Mutational analysis of an antibody Fv against a Nocardia inhibitor I9 domain-containing protein

A tyrosine at the end of a strand marked the site on the target, an inhibitor I9 domain-containing protein from Nocardia, with hydrophobic residues on one side and an acidic loop on the other. All structures and binding effects were computed, not measured.

Target sequence: MQNDSTVFRVRFIPLIDKPSGEDESEFTSRLKSVGAMVIYGEYPDAVTIGATTQAADHIAELPFVRTVDVVIED

Starting Fv: VH: QVQLVQSGAEVVKPGASVKVSCKASGYTFTTYLLHWVRQAPGQGLEWIGSISPLEELTNYAQKFQGRATLTVDTSISTAYMELSRLRSDDTAVYYCTRNSKDYFLYMAVWGKGTTVTVSS VL: DIVMTQTPLSLSVTPGQPASISCKSSQSLVNKYGITFLSWYLQKPGQSPQSLIYKASKRASGVPDRFSGSGSGTDFTLKISRVEAEDVGVYYCGQGLFFPITFGSGTKVEIK

In silico complex, binder last:
């Protein structure tokens, strides 16, 4: 299970005419509940998180999250 | 240039608390994970905890849970580590560190350290 | 918690000769995507630690190419191809895949 942790990039649905405060609070709450932690970035820009795959999947379920992708750097 | 400037040395008595500061400059403070690590005299490195400054999400090593408190003041780009109920074996140099941008739990930048001495 | 075991605890090297430091973790530090979360740090006398190697083998900015890291899984090695006086200090491995973050006990490198 712990070998399943890695770094993901979270991208959000662009803000057009919606208040961002509730989505930001829900994002932060979901991170805490699944044990993920922001490594770099801030809502609504893309953020990099440390998480298990299961935690990343739960973050991807948020309606304002566009994508959650594994970060692979060479 | 990225800098982490830590507060000066502290001498405190057992049972008291200490609060060490770490002022960041040269980067956007809120976007990087910070860590606190200590090093007792002649010993290795020991992780105390981490804080995500914007969300104020924290994670602590179990031995420090309930004694260490990590906080930030984003208006002055400063992080704090408070350690309570000090004992003589808390004597150490306390470092703040900044994580890398895209790599999990890699301490890319280190402060110069704050010596905390606990003596009766 | 992941235990990081370094050997040797100290190393005395003739200038210009190679040095090799081993670090073993109690669990694999490779995630399912093949990324390795092992780093090396150097603490020179009287200084704070500085980053040296990340992802087991990638040199941090400004680190000379005489430093190389290798390994995968649980067994890692830091090599210095030709030790110089400025390389004296204590070398630590650290893992960054799991909380709590853990470090090896350190390897002190001295010049003979």
């Amino acid at each position: 299970m712990q070998n399943d942790s890695t770094v993901f990039r979270v991208r959000f649905i662009p803000l057009i005419d919606k208040p961002s405060g509730e989505d930001e609070s829900e994002f932060t709450s979901r991170l805490k509940s699944v044990g993920a932690m922001v490594i770099y970035g801030e809502y609504p820009d893309a953020v990099t998180i440390g998480a298990t795959t299961q935690a990343a999947d739960h973050i991807a379920e948020l309606p304002f999250v566009r994508t959650v992708d594994v970060v692979i750097e060479d | 240039q990225v800098q982490l400037v830590q507060s000066g040395a502290e001498v405190v008595k057992p049972g008291a608390s200490v609060k060490v500061s770490c002022k960041a400059s040269g980067y956007t403070f809120t976007t990087y994970l910070l860590h606190w690590v200590r090093q007792a005299p002649g010993q290795g490195l020991e992780w105390i905890g981490s804080i995500s400054p914007l969300e104020e999400l924290t994670n602590y090593a179990q031995k420090f849970q309930g004694r260490a408190t990590l906080t930030v003041d984003t208006s002055i780009s400063t992080a704090y580590m408070e350690l309570s109920r000090l004992r003589s074996d808390d004597t150490a140099v306390y470092y703040c560190t900044r994580n890398s941008k895209d790599y999990f739990l890699y301490m890319a930048v280190w402060g110069k350290g704050t010596t905390v001495t606990v003596s009766s | 918690d992941i235990v990081m075991t370094q050997t040797p605890l100290s190393l005395s090297v003739t200038p210009g000769q190679p040095a090799s430091i081993s670090c073993k973790s109690s669990q694999s530090l490779v995630n399912k995507y093949g990324i390795t979360f092992l780093s090396w740090y150097l603490q020179k006398p009287g200084q704070s630690p500085q980053s040296l190697i990340y992802k087991a083998s990638k040199r941090a900015s400004g680190v000379p190419d005489r430093f190389s890291g290798s390994g995968s899984g649980t067994d890692f090695t830091l090599k210095i191809s030709r030790v110089e006086a400025e390389d004296v200090g204590v070398y630590y491995c650290g893992q960054g895949l799991f909380f709590p973050i853990t470090f090896g006990s350190g390897t002190k490198v001295e010049i003979k």

Numbering is sequential along each chain; antibody residues are marked VH or VL, and all others belong to the target. Initially, VH covered the Met37 to Glu42 stretch, including Tyr40, while VL lay over the N-terminal segment. Each trial modified the best design so far, termed the parent sequence.

In trial 1, the VH L57E, VL K55R form was predicted to perform worse against the target than the parent sequence. VH Leu57 had rested on Leu31 and Lys32, and VL Lys55 had formed a salt bridge with Glu73. The variant could not be placed reliably, so lost hydrophobic packing was only a possible cause.

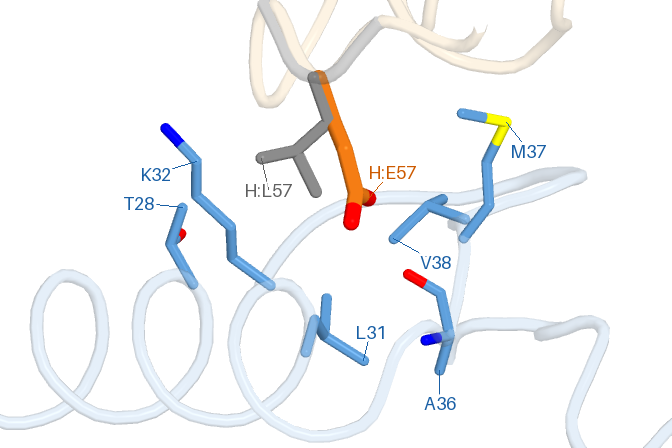
VH L57E overlaid on the parent pose near Leu31 and Lys32, with the old side chain gray, the new one orange and target residues blue. Dashes in these pictures mark polar contacts in a single prediction; the text goes by what most predictions agree on, which may be fewer bonds.

With VL N31T and Y33F (trial 2), the modelled hold on the target was weaker. VL Asn31 had hydrogen-bonded to Thr6, and VL Tyr33 had lain against Thr6 and Val70. The new geometry was uncertain, but a shorter, branched threonine may have missed that bond.

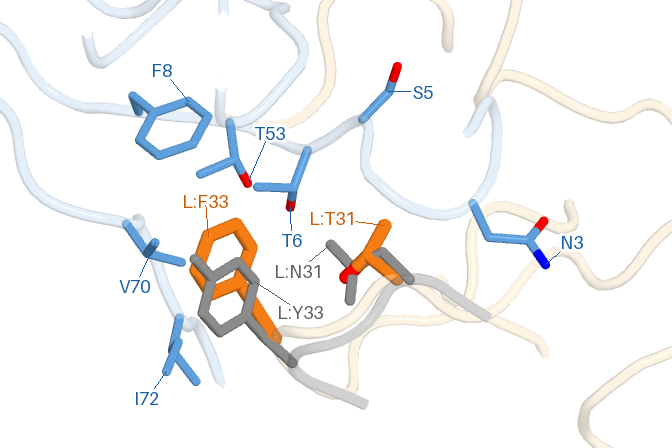
VL N31T and Y33F overlaid on the parent pose near Thr6 and Val70.

Predicted binding by the VH T31K, VL Y33W variant (trial 3) surpassed that of the parent sequence, and both mutations were kept. VH Lys31 preserved the threonine's contacts with Tyr40 through Glu42, including a backbone hydrogen bond to Gly41. The larger VL Trp33 additionally reached Asp4 and Phe8. Elsewhere, VL Lys55 gained a salt bridge to Asp74, and VL Lys32 lost its bond to Thr53. Neither mutation could be credited alone.

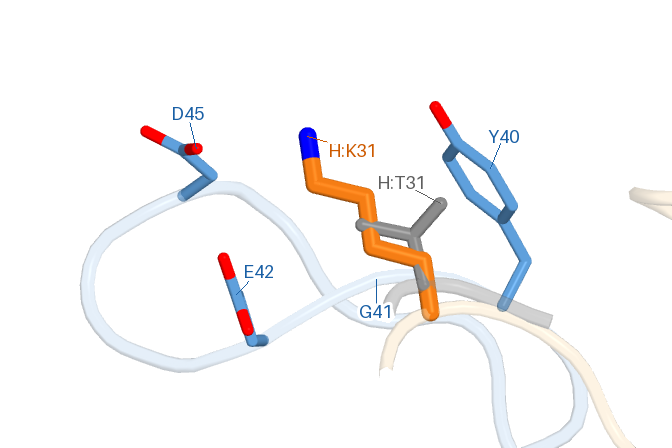
VH T31K beside Tyr40, Gly41 and Glu42.

In trial 4, the VH K101Y, D102Y form was predicted to perform far worse. VH Lys101 had leaned on Tyr40, while VH Asp102 had paired with Arg9 and hydrogen-bonded to Thr48. No dependable structure emerged; the bulky rings may have crowded the site, and neither could supply that salt bridge.

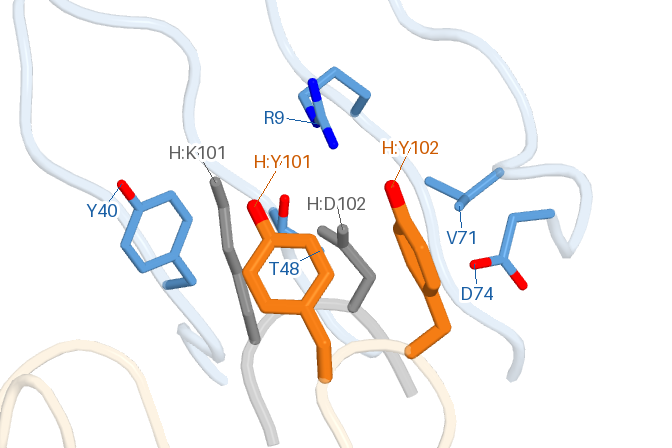
VH K101Y and D102Y near Arg9, Tyr40 and Thr48.

With VL K32S alone (trial 5), the computed hold was stronger, and the mutation was retained. The lysine had packed against Asp4, which serine merely grazed. VL Ile35 gained contact with Ile72, although VL Trp33 left Asp4 and VL Asn31 lost a bond to the Ser5 backbone. A smaller residue perhaps let the loop settle differently, but the contacts offered no clear explanation.

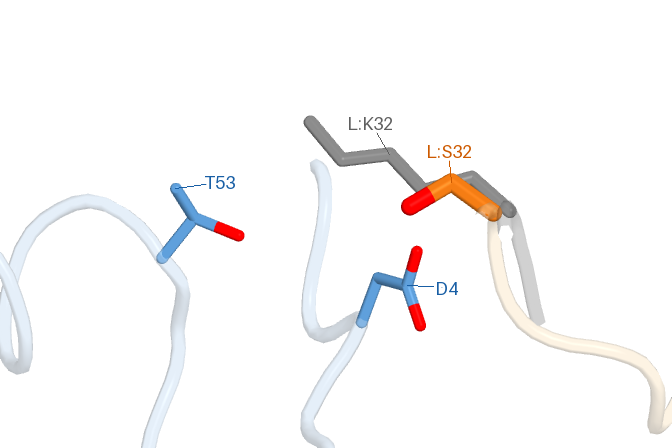
VL K32S beside Asp4 and Thr53.

Predicted binding with VH L33Y, S50P and L57P plus VL F98E (trial 6) trailed far behind that of the parent sequence. VH Leu33 had contacted Met37 and Ile39, pairing with the latter's backbone, and VH Ser50 had skimmed Met37. VH Leu57 had touched Lys32, and VL Phe98 had touched Asn3. The arrangement was unresolved; the prolines, which restrict the backbone, may have distorted CDR-H2.

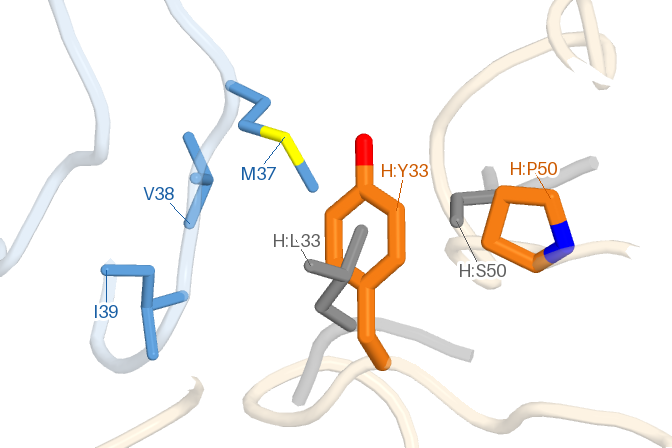
VH L33Y and S50P near Met37, Val38 and Ile39.

In trial 7, the VH E55Q, L57Y form performed worse in the predictions. VH Gln55 bonded to the Val38 backbone but gave up the glutamate's packing against Thr28 and Leu31, while VH Ser52 lost its own bond to Val38. VH Tyr57 met Met37 instead of Lys32. Withdrawal from the target helix may have outweighed gains elsewhere, including a salt bridge from VH Lys31 to Asp45.

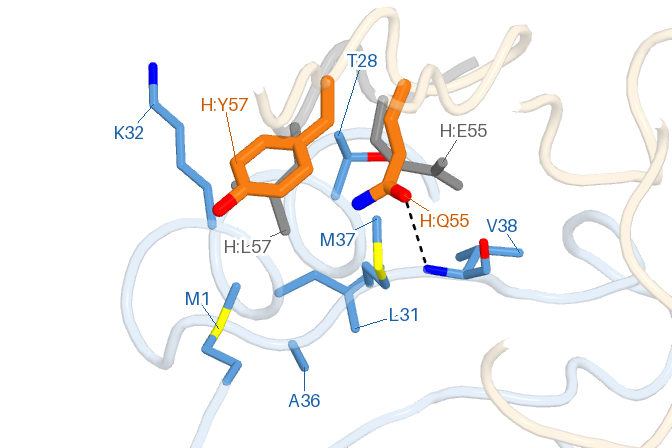
VH E55Q and L57Y near Thr28, Lys32, Met37 and Val38.

With VH S52T and Y103G plus VL N31D and F98L (trial 8), the expected hold was much weaker. VH Ser52 had bonded to the Val38 backbone and VL Asn31 to Thr6; VL Phe98 had met Asn3, and VH Tyr103 had scarcely reached Ile39. Without a trustworthy model the cause stayed open, although a new carboxylate near Asp4 could have been repelled.

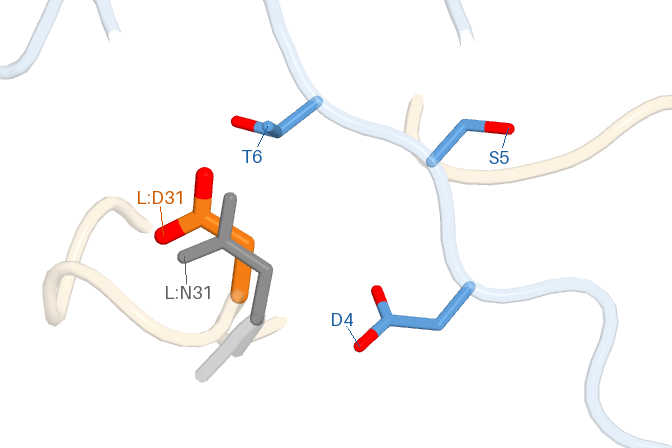
VL N31D overlaid on the parent pose near Asp4, Ser5 and Thr6.

Computed binding with VH Y32K and S100N plus VL L97I and F98D (trial 9) fell far short of that of the parent sequence. VH Tyr32 had rested on Tyr40 and VL Phe98 on Asn3, whereas VH Ser100 and VL Leu97 had made only glancing contact. Loss of the aromatic rings was a plausible cause, though the new contacts could not be assigned.

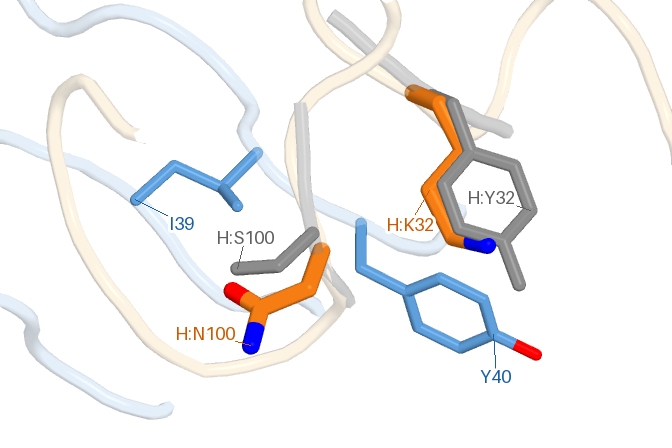
VH Y32K and S100N beside Ile39 and Tyr40.

In trial 10, the VH D102K, VL F37W form was predicted to perform far worse. VH Lys102 abandoned Arg9 and Thr48 for Asp74, and VL Trp37 packed against Val7 where phenylalanine had brushed Thr6. CDR-H2 also lost contact with Thr28 and Lys32. As in trial 4, removing the acidic partner of Arg9 may have contributed, although neither trial isolated it.

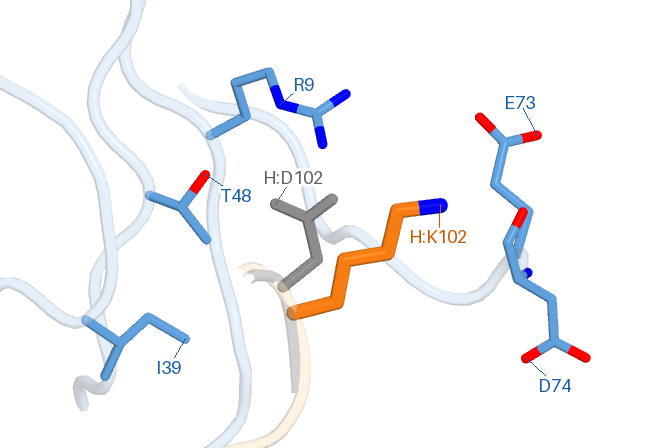
VH D102K near Arg9, Thr48 and Asp74.

With VH L54Y, L57F and Y106E plus VL P100Q (trial 11), the modelled hold was stronger, and all were carried forward. VH Leu54 had hardly reached Glu24 and Glu42. The tyrosine nestled among Glu24, Phe27, Thr28, Leu31, Val38 and Glu42, hydrogen-bonding to Glu24 and the Tyr43 backbone. VH Phe57 exchanged Lys32 for Gly35 and Met37, and VH Lys31 paired with Asp45. VH position 106 and VL position 100 made no persistent contact before or after. A ring with a polar tip seemed well suited to this partly hydrophobic pocket, but was not tested alone.

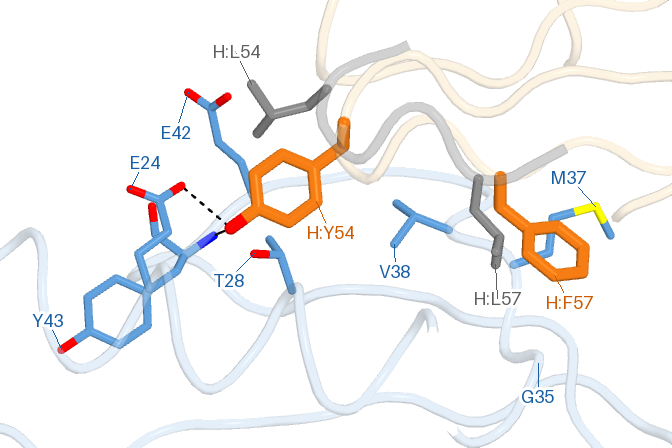
VH L54Y and L57F near Glu24, Gly35, Met37 and Tyr43.

Predicted binding with VH T30I, S52N and F57Y plus VL S32P (trial 12) lagged far behind that of the parent sequence. VH Thr30 had hydrogen-bonded to Glu42, which an isoleucine side chain cannot do. VH Ser52 and Phe57 had fitted against Val38 and Met37, respectively, where larger residues may have been crowded, and proline may have strained the VL loop near Asp4. No reliable pose was available to distinguish these possibilities.

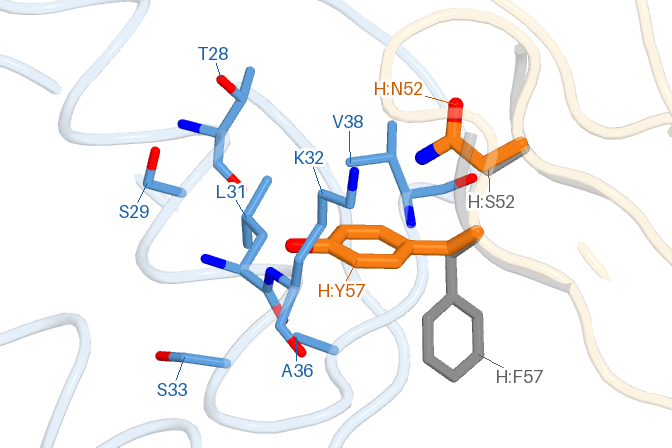
VH S52N and F57Y overlaid on the parent pose near Lys32, Ala36 and Val38.

In trial 13, the form carrying VH S52G, F57M and K101L plus VL N31Q was computed to perform worse. VH Gly52 lost the serine's hydrogen bond and most of its packing at Val38, and VL Gln31 kept the bond to Ser5 but not to Thr6. VH Met57 added Lys32 to its contacts and VH Leu101 stayed on Tyr40, but VH Tyr54 left Val38. Looser packing around Val38 was one possible explanation.

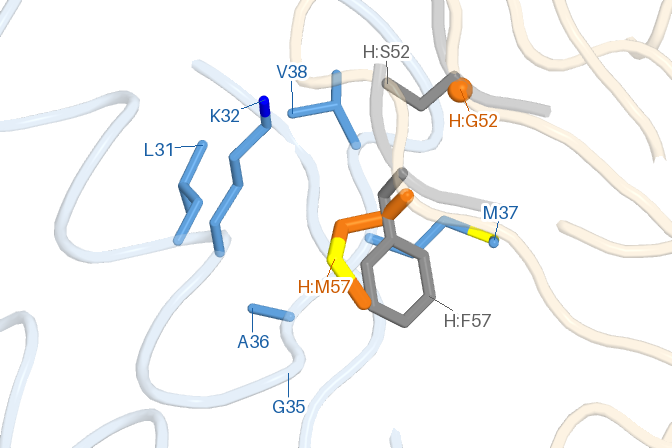
VH S52G and F57M near Lys32, Met37 and Val38.

With VH T30Y and VL F99W (trial 14), the predicted hold was much weaker. VH Thr30 had bonded to Glu42, and VL Phe99 had been surrounded by Ser5, Thr6, Val7, Met37 and Gly50. The variant's placement was doubtful; tryptophan may have overfilled that recess, or the threonine may have been missed.

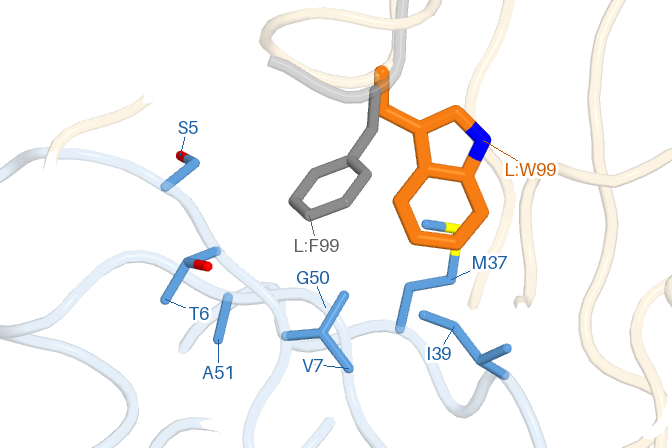
VL F99W overlaid on the parent pose near Val7, Met37 and Gly50.

Modelled binding by the VH S52A, VL W33Y variant (trial 15) exceeded that of the parent sequence, and both mutations were adopted. VH Ala52 still packed against Val38 without the serine's hydrogen bond, suggesting that compact packing mattered more than the hydroxyl. The restored VL Tyr33 retained Thr6 and Val70, added Asp4 and hydrogen-bonded to Thr53. VH Lys31 lost its salt bridge to Asp45. Either mutation could have driven the gain.

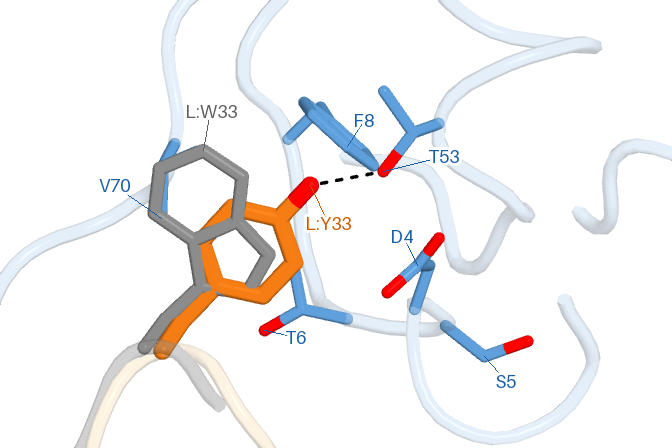
VL W33Y near Asp4, Thr6, Thr53 and Val70.

In trial 16, the VH E55Q, F104L form was predicted to perform far worse. VH Glu55 had lain against Leu31, Lys32 and Val38, bonding to the Val38 backbone, and VH Phe104 had covered Met37. No convincing complex was obtained. Losing negative charge near Lys32 would also fit trial 7, but the missing ring could have mattered too.

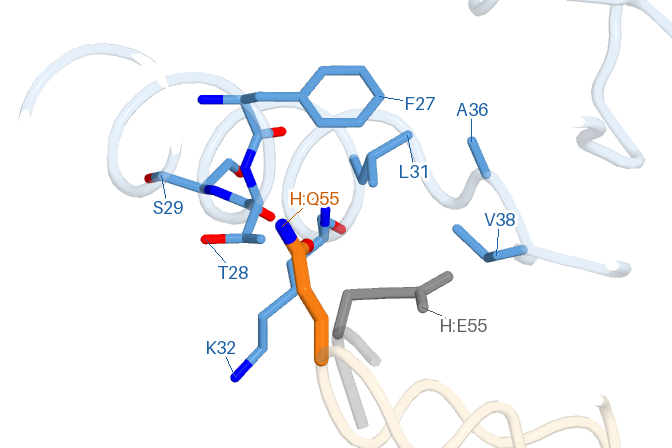
VH E55Q overlaid on the parent pose near Leu31, Lys32 and Val38.

With VH Y54R and S100V plus VL Y33D and F98Y (trial 17), the computed hold was much weaker. VH Tyr54 had filled the pocket beside Phe27, and VL Tyr33 had spanned Asp4, Thr6 and Val70. VH Ser100 had only skirted Ile39, and VL Phe98 had contacted Gln2 and Asn3. The structure was indeterminate, but replacing well-packed rings with charges was a likely liability.

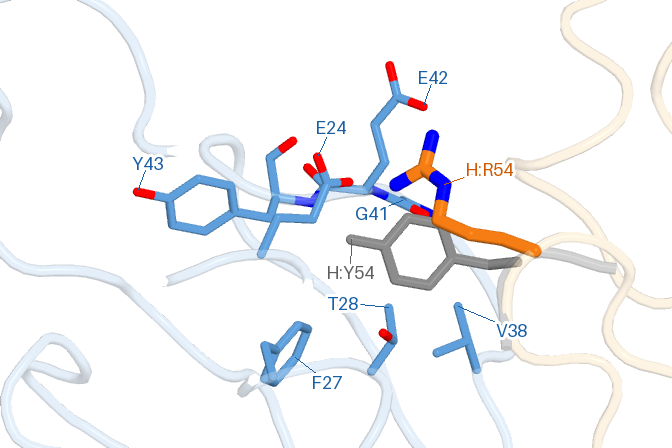
VH Y54R overlaid on the parent pose near Glu24, Phe27 and Glu42.

The best design was that of trial 15, predicted to bind far better than the starting Fv, with a confidently modelled interface. It carried VH T31K, S52A, L54Y, L57F and Y106E, and VL K32S and P100Q.

Final Fv: VH: QVQLVQSGAEVVKPGASVKVSCKASGYTFTKYLLHWVRQAPGQGLEWIGSIAPYEEFTNYAQKFQGRATLTVDTSISTAYMELSRLRSDDTAVYYCTRNSKDYFLEMAVWGKGTTVTVSS VL: DIVMTQTPLSLSVTPGQPASISCKSSQSLVNSYGITFLSWYLQKPGQSPQSLIYKASKRASGVPDRFSGSGSGTDFTLKISRVEAEDVGVYYCGQGLFFQITFGSGTKVEIK

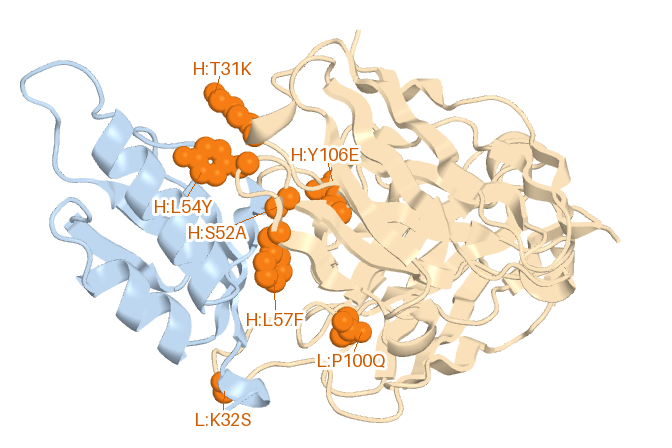
The final complex, with the target pale blue, the Fv pale orange and side chains differing from the start as orange spheres.

Overall, the predictions favored backbone pairing of VH residues 31 and 33 with Gly41 and Ile39, surrounded by aromatic packing: VH Tyr54 between the helix and Val38, VH Phe57 and Phe104 on Met37, VH Tyr32 on Tyr40, VL Phe99 between Val7 and Met37, and VL Tyr33 on Thr6 and Val70. They also favored small side chains at VH 52 and VL 32, asparagine at VL 31 for bonding to Ser5 and Thr6, and acidic residues at VH 55 and 102, although the latter's bridge to Arg9 was not among the final contacts. Changes to avoid, inferred from combined mutations, were charges in place of packed rings, prolines in CDR-H2 or CDR-L1, and added bulk at VH 30, VH 52 or VL 99.